# Editing a nanobody against a Paenibacillus DUF3024 domain-containing protein

Target, the DUF3024 protein: MDDFTKKRIQKIMDHYTENAVPEHVKSQIKISYKFRGNHVTLIEERQAFQSDQWVQMPVAQFRLDEKAWKVYWQDSKGKWHFIDDIEPNEDFETQLKIVDEGHNGMFWG

Starting nanobody binder, numbered sequentially: QVQLQESGGGSVQPGGSLTLSCAASGYTSSVNEVGWFRQAPGKENEGVAAIFLRNGIATYADSVKGRFTISRDNAKDTVYLRMNSLKPEDTAIYYCASEFRVRSRFDFEDYWGQGTQVTVSS

All structures and binding outcomes here are computed, not measured.

## Step 1: Threonine in place of Phe52, leucine in place of Phe108

The binder's Phe52 (CDR2) rests on target Arg46, Ala48, Val55 and Met57, and its Phe108 (CDR3) on target Ile29 and Arg46. Where does this variant stand against the starting baseline?

Prediction: Far behind. No reliable pose emerges, so contacts cannot explain the loss.

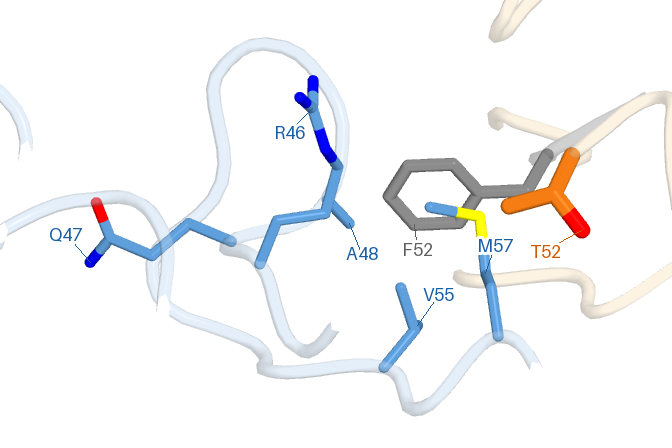
Threonine in place of Phe52 near target Arg46 and Met57, with the old side chain gray, the new orange and target residues blue. Dashes in these pictures mark polar contacts in a single prediction; the text follows the consensus of the predictions, so the two can differ.

## Step 2: Glutamine in place of Glu33, valine in place of Ala50

Glu33 (CDR1) touches target Ala48 and Phe49, hydrogen-bonding to the latter's backbone; the binder's Ala50 (CDR2) makes no lasting contact. Would binding be better or worse?

Prediction: Much better, and both edits enter the baseline. Glutamine keeps those contacts, and valine joins it on both residues. Removing a partly buried charge, filling a gap, or both may help.

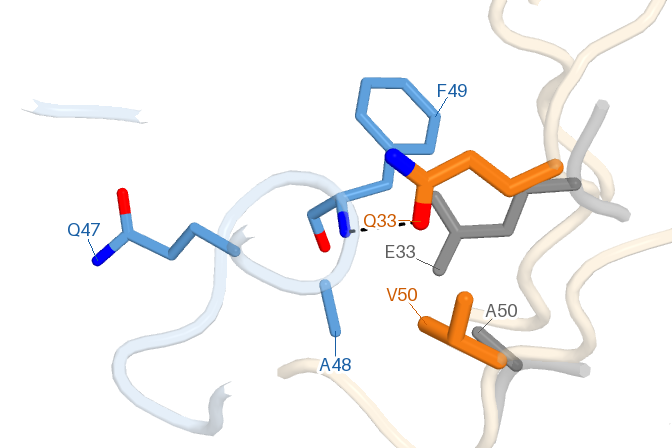
Glutamine and valine in place of Glu33 and Ala50, near target Ala48 and Phe49.

## Step 3: Isoleucine in place of Phe52

Phe52 spans target Arg46, Ala48, Val55 and Met57. Is isoleucine expected to increase affinity?

Prediction: No, a large decrease is expected. Isoleucine reaches only target Val55 and Met57, suggesting that the ring's breadth matters beyond its hydrophobicity.

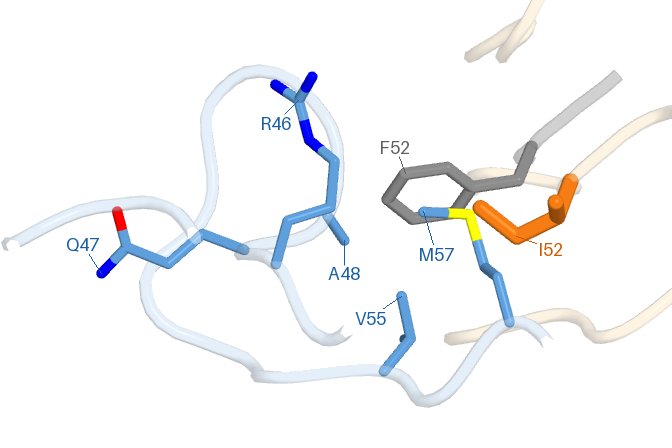
Isoleucine in place of Phe52, near target Arg46, Val55 and Met57.

## Step 4: Threonine in place of Ile57

Ile57 (CDR2) leans on target Val55. How does this edit change binding?

Prediction: It leaves binding about as is, and the baseline stays. Threonine, similarly branched, keeps the contact, which apparently suffices.

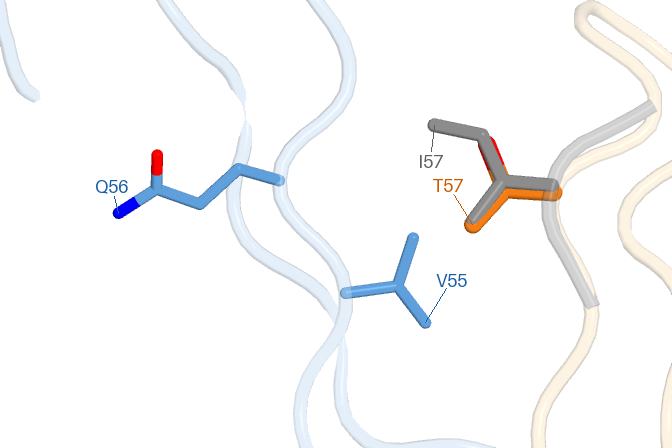
Threonine in place of Ile57, near target Val55.

## Step 5: Lysine in place of Arg54, proline in place of Ala97

Arg54 (CDR2) salt-bridges target Glu44 and hydrogen-bonds to the target backbone at Met57, Pro58 and Phe107. The binder's Ala97 (CDR3) touches target Phe49. Is binding tightened or loosened?

Prediction: Loosened. Of those bonds, lysine keeps only the last, and proline merely grazes target Phe49. Either loss could be responsible.

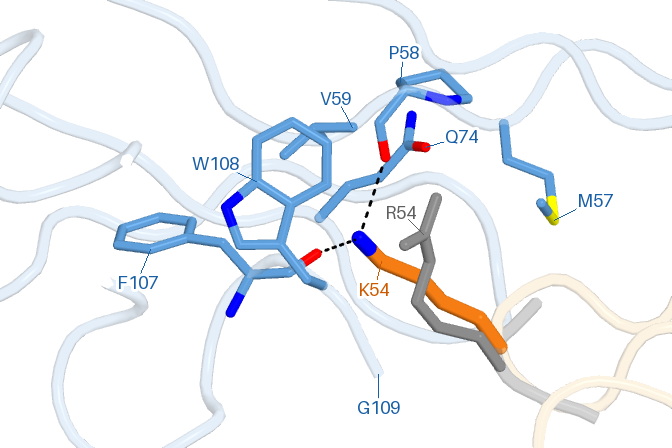
Lysine in place of Arg54, near target Pro58 and Phe107.

## Step 6: Asparagine in place of Ser98, tyrosine in place of Phe108

In CDR3, Ser98 brushes target Phe49, while Phe108 lies against target Arg46. Do these edits help or hurt?

Prediction: They hurt. Asparagine makes no stable contact, while tyrosine hydrogen-bonds to target Arg46 and reaches target Ile29. Packing lost elsewhere, on target Val25 and Gly109, may outweigh those gains.

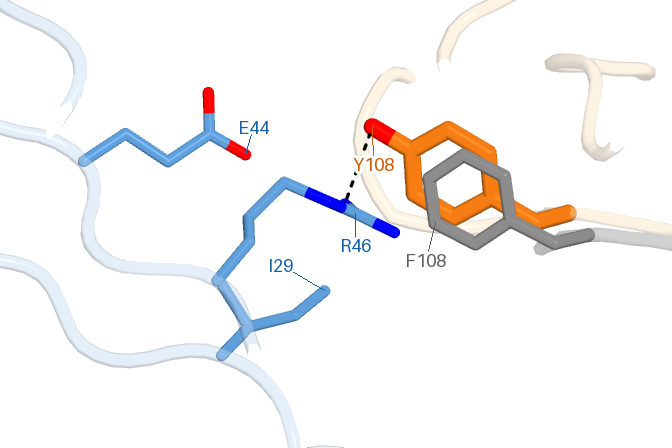
Tyrosine in place of Phe108, near target Ile29 and Arg46.

## Step 7: Leucine in place of Asn55

Asn55 (CDR2) only skims target Gln56, Met57, Pro58 and Ser76. Where does this variant stand against the baseline?

Prediction: Ahead, and it becomes the baseline. Leucine settles against target Met57. This hydrophobic pairing seems to outweigh the binder's Arg54 losing its salt bridge and a backbone bond.

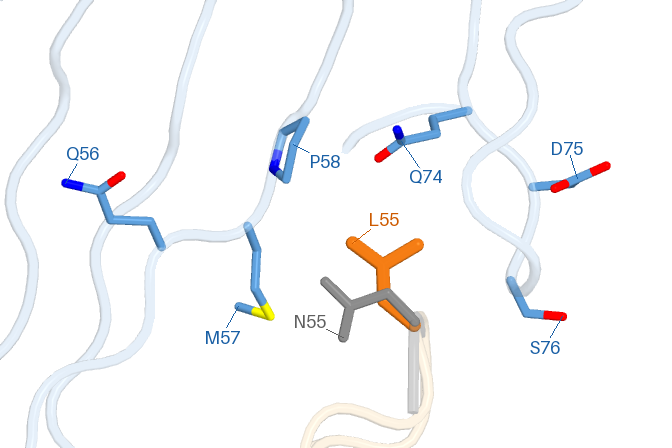
Leucine in place of Asn55, near target Met57 and Pro58.

## Step 8: Phenylalanine in place of Gln33, tryptophan in place of Arg105

Gln33 hydrogen-bonds to target Phe49's backbone. The binder's Arg105 (CDR3) salt-bridges target Asp100 and touches target Trp108. Would binding be better or worse?

Prediction: Much worse. Phenylalanine contacts target Ala48 and Phe49, and tryptophan target Ile31 and Trp108, but the polar links vanish at both sites, a likely cost.

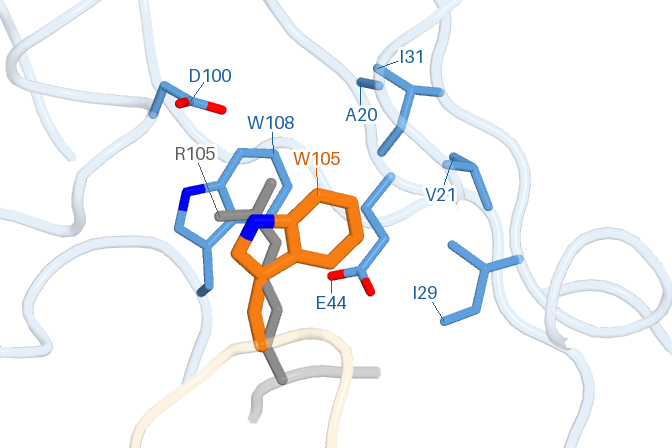
Tryptophan in place of Arg105, near target Ile31, Asp100 and Trp108.

## Step 9: Tyrosine in place of Gln33, tryptophan in place of Phe108

Gln33 holds target Ala48 and Phe49; the binder's Phe108 meets target Arg46. Is affinity expected to increase?

Prediction: No, a decrease is expected. Tyrosine touches only target Phe49, without the backbone bond, and tryptophan shifts to target Val25, Gln28 and Ile29. Either larger ring may fit poorly.

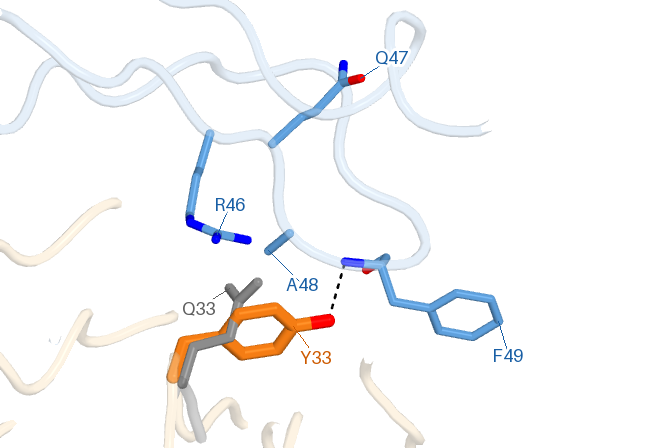
Tyrosine in place of Gln33, near target Ala48 and Phe49.

## Step 10: Glutamate in place of Phe52, asparagine in place of Thr59

Phe52 covers target Arg46, Ala48, Val55 and Met57; the binder's Thr59 (CDR2) touches target Gln53. How does binding change?

Prediction: It erodes sharply, leaving no dependable pose to inspect. A charge on this mostly nonpolar patch is a plausible cause, though neither edit is isolated.

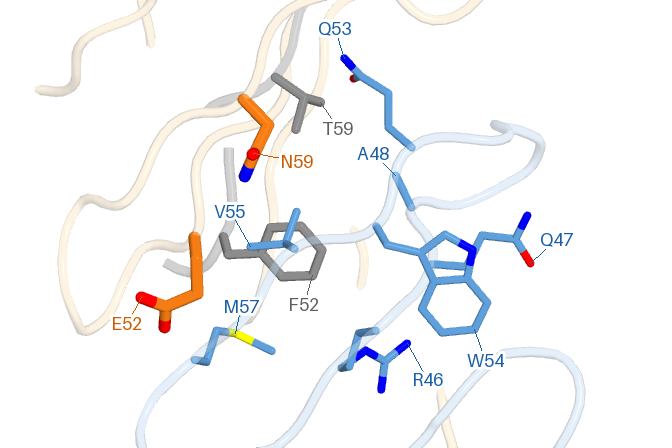
Glutamate and asparagine in place of Phe52 and Thr59, near target Gln53 and Val55.

## Step 11: Proline in place of Arg105

Arg105 bonds to target Asp100 and rests on target Trp108. Is binding tightened or loosened?

Prediction: Loosened. Proline still meets target Trp108 but gives up the bonds to target Asp100, apparently without compensation in this baseline.

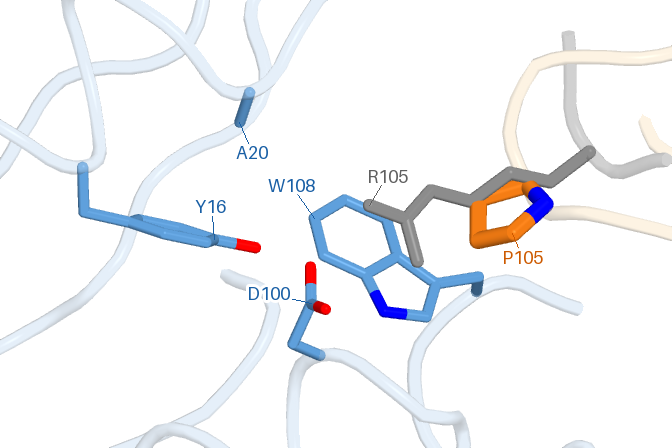
Proline in place of Arg105, near target Asp100 and Trp108.

## Step 12: Phenylalanine in place of Ser98, leucine in place of Asp107

These CDR3 residues lightly touch target Phe49 and His24, respectively. Do the edits help or hurt?

Prediction: They hurt. Neither newcomer engages the target steadily, and the binder's framework Trp112 loses target Phe49, so the harm may be indirect.

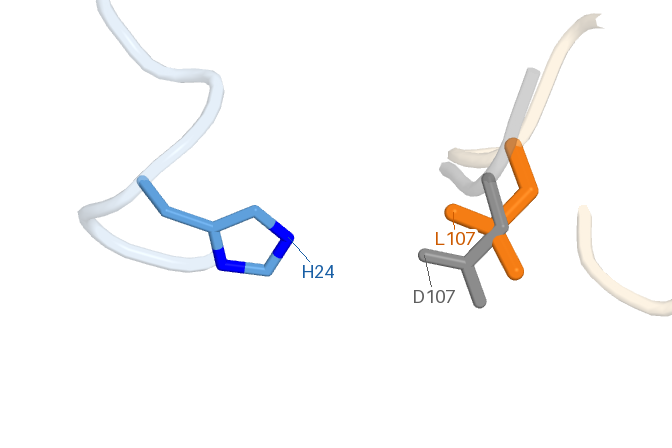
Leucine in place of Asp107, near target His24.

## Step 13: Valine in place of Phe52, phenylalanine in place of Leu55

Both old residues touch target Met57, and Phe52 also covers target Arg46, Ala48 and Val55. Where does this variant stand against the baseline?

Prediction: Far behind. The new phenylalanine meets target Met57 and Pro58, but valine misses target Arg46 and Ala48. Step 3 suggests that removing Phe52 is the main cost.

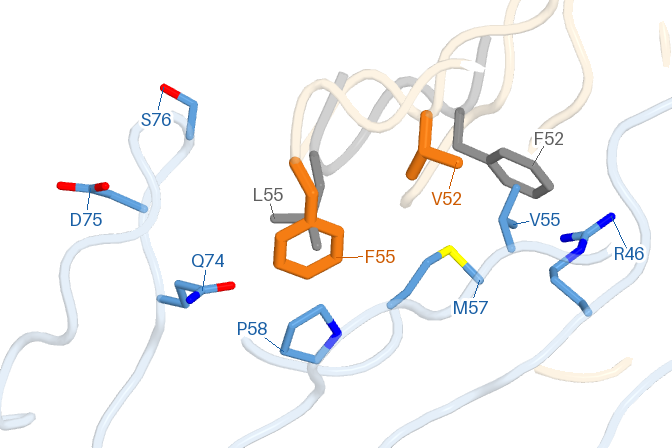
Valine and phenylalanine in place of Phe52 and Leu55, near target Met57 and Pro58.

## Step 14: Aspartate in place of Ser98, tryptophan in place of Phe106

Ser98 grazes target Phe49; the binder's Phe106 (CDR3) nestles among target Val21, Pro22, Val25 and Ile29. Would binding be better or worse?

Prediction: Neither; it should be similar, and the baseline stays. Aspartate finds no steady partner. Tryptophan keeps the packing and its backbone bonds to target His24, so this patch seems to accept either ring.

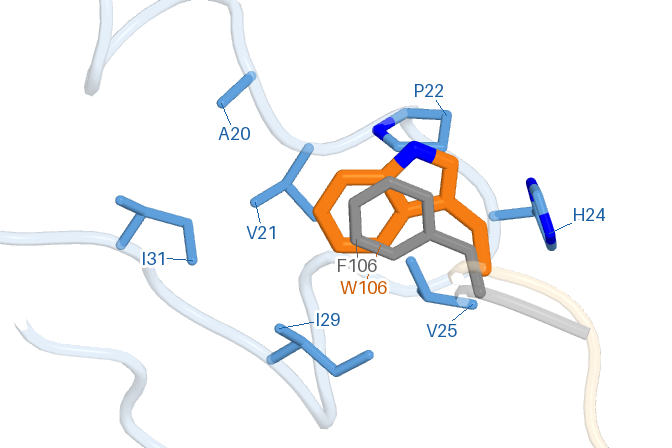
Tryptophan in place of Phe106, near target Val21, His24 and Ile29.

## Step 15: Lysine in place of Arg54, isoleucine in place of Leu55

Arg54 bonds to target Pro58's backbone and touches target Gly109; the binder's Leu55 meets target Met57. Is affinity expected to increase?

Prediction: No, a large decrease is expected. Isoleucine retains its partner, but lysine trades both contacts for a bond to target Phe107's backbone. Losing arginine's broad hydrogen-bonding head may matter, as may isoleucine's different shape.

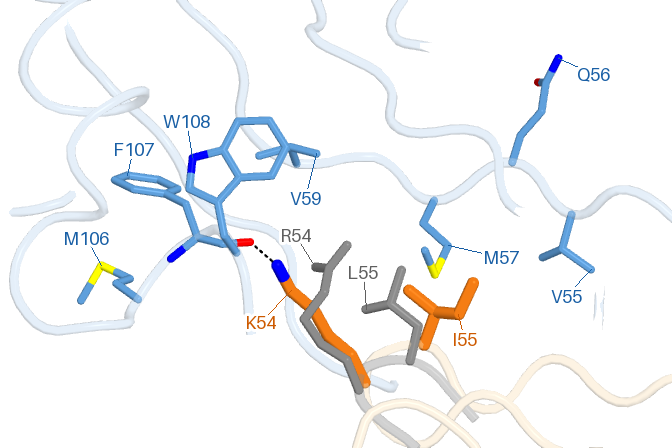
Lysine and isoleucine in place of Arg54 and Leu55, near target Met57 and Phe107.

## Step 16: Glycine in place of Asn32, tyrosine in place of Phe108

Asn32 (CDR1) just reaches target Arg46, on which the binder's Phe108 rests. How does binding change?

Prediction: It stays about the same, and neither edit is kept. Glycine has no lasting contact. Tyrosine again hydrogen-bonds to target Arg46, with no evident net benefit.

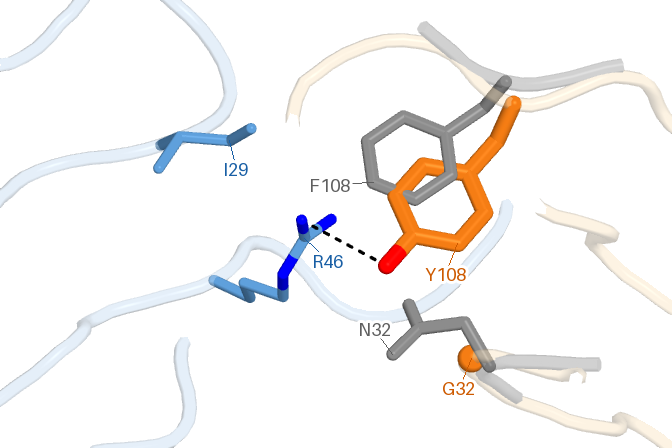
Glycine and tyrosine in place of Asn32 and Phe108, near target Ile29 and Arg46.

## Step 17: Serine in place of Thr59

Thr59 sits against target Gln53. Is binding tightened or loosened?

Prediction: Loosened. Serine swaps that packing for a hydrogen bond to the same residue. Threonine's methyl group may be worth more than a bond that water can also supply.

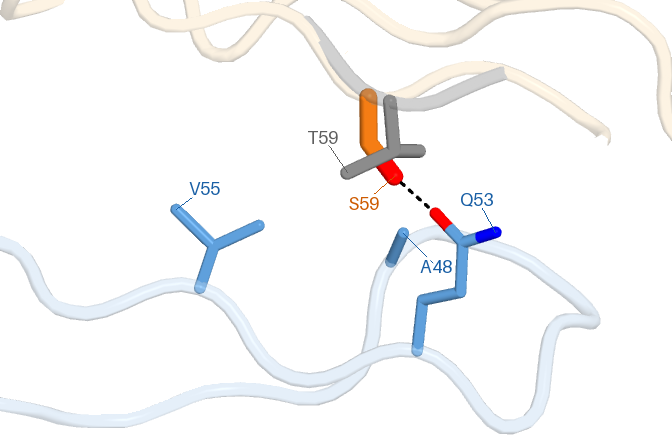
Serine in place of Thr59, near target Gln53.

## Step 18: Leucine in place of Arg101, proline in place of Arg105

Arg101 (CDR3) touches target Gly109; the binder's Arg105 engages target Asp100 and Trp108. Do these edits help or hurt?

Prediction: They help, and both join the baseline. Proline rests on target Trp108 and its backbone bonds to target Arg46, while leucine only brushes the target. Proline alone was predicted to hurt, so leucine appears to tip the balance, perhaps by removing positive charge near target Arg46.

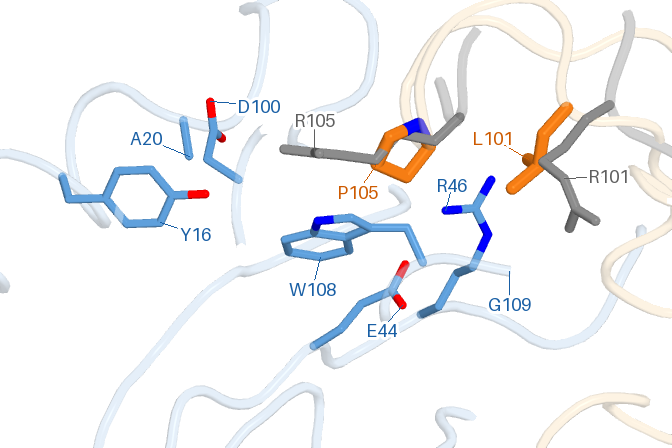
Leucine and proline in place of Arg101 and Arg105, near target Arg46 and Trp108.

## Step 19: Asparagine in place of Arg54, tryptophan in place of Pro105

Arg54 bonds to the target backbone at Pro58 and Phe107; the binder's Pro105 engages target Arg46 and Trp108. Where does this variant stand against the baseline?

Prediction: Far behind. Asparagine touches only target Gly109, and tryptophan skims target His24. Hydrogen bonds lost at either site could explain the drop.

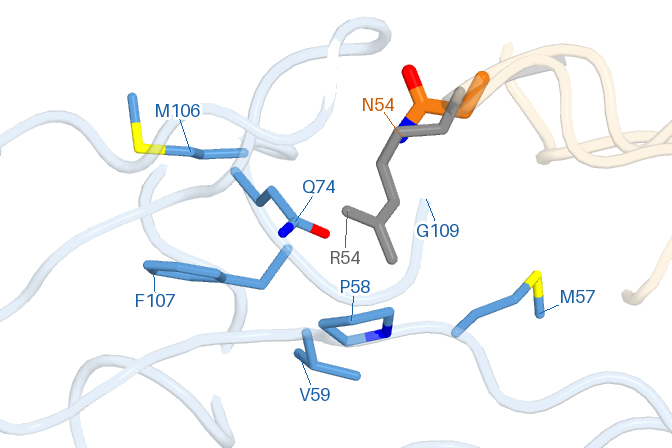
Asparagine in place of Arg54, near target Pro58, Phe107 and Gly109.

## What the predictions favor

The best design comes from step 18 and is predicted to bind far better than the start. It carries forward Gln33, Val50, Leu55, Leu101 and Pro105.

Final sequence: QVQLQESGGGSVQPGGSLTLSCAASGYTSSVNQVGWFRQAPGKENEGVAVIFLRLGIATYADSVKGRFTISRDNAKDTVYLRMNSLKPEDTAIYYCASEFLVRSPFDFEDYWGQGTQVTVSS

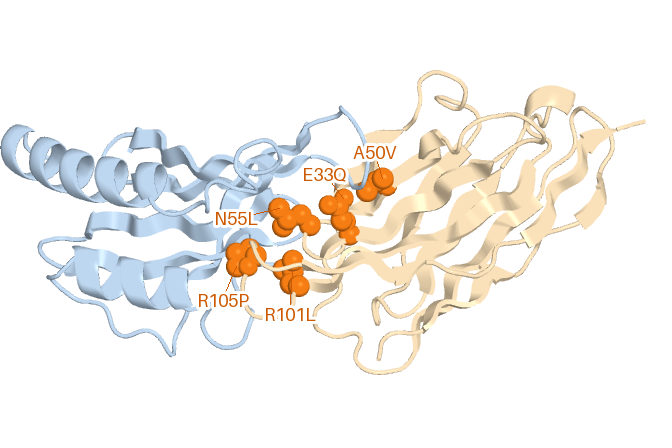
The final complex, with the target pale blue, the binder pale orange and side chains changed from the start as orange spheres.

In the binder's CDR2, the predictions favor a broad aromatic ring at 52, arginine at 54 to reach the target backbone, leucine at 55 against target Met57, and threonine over serine at 59. Position 57 accepts isoleucine or threonine. Around target Ala48 and Phe49, they favor the binder's neutral, hydrogen-bonding Gln33 paired with the small, hydrophobic Val50.

In CDR3, they favor leucine at 101 together with proline at 105, and accept either phenylalanine or tryptophan at 106 on the hydrophobic patch around target Val21 and Ile29.

They argue against shrinking the binder's Phe52 or introducing Pro105 alone. On the weaker evidence of paired edits, they also disfavor replacing Arg54, aromatic rings at 33, tryptophan at 105, and hydrophobic bulk at 98 and 107.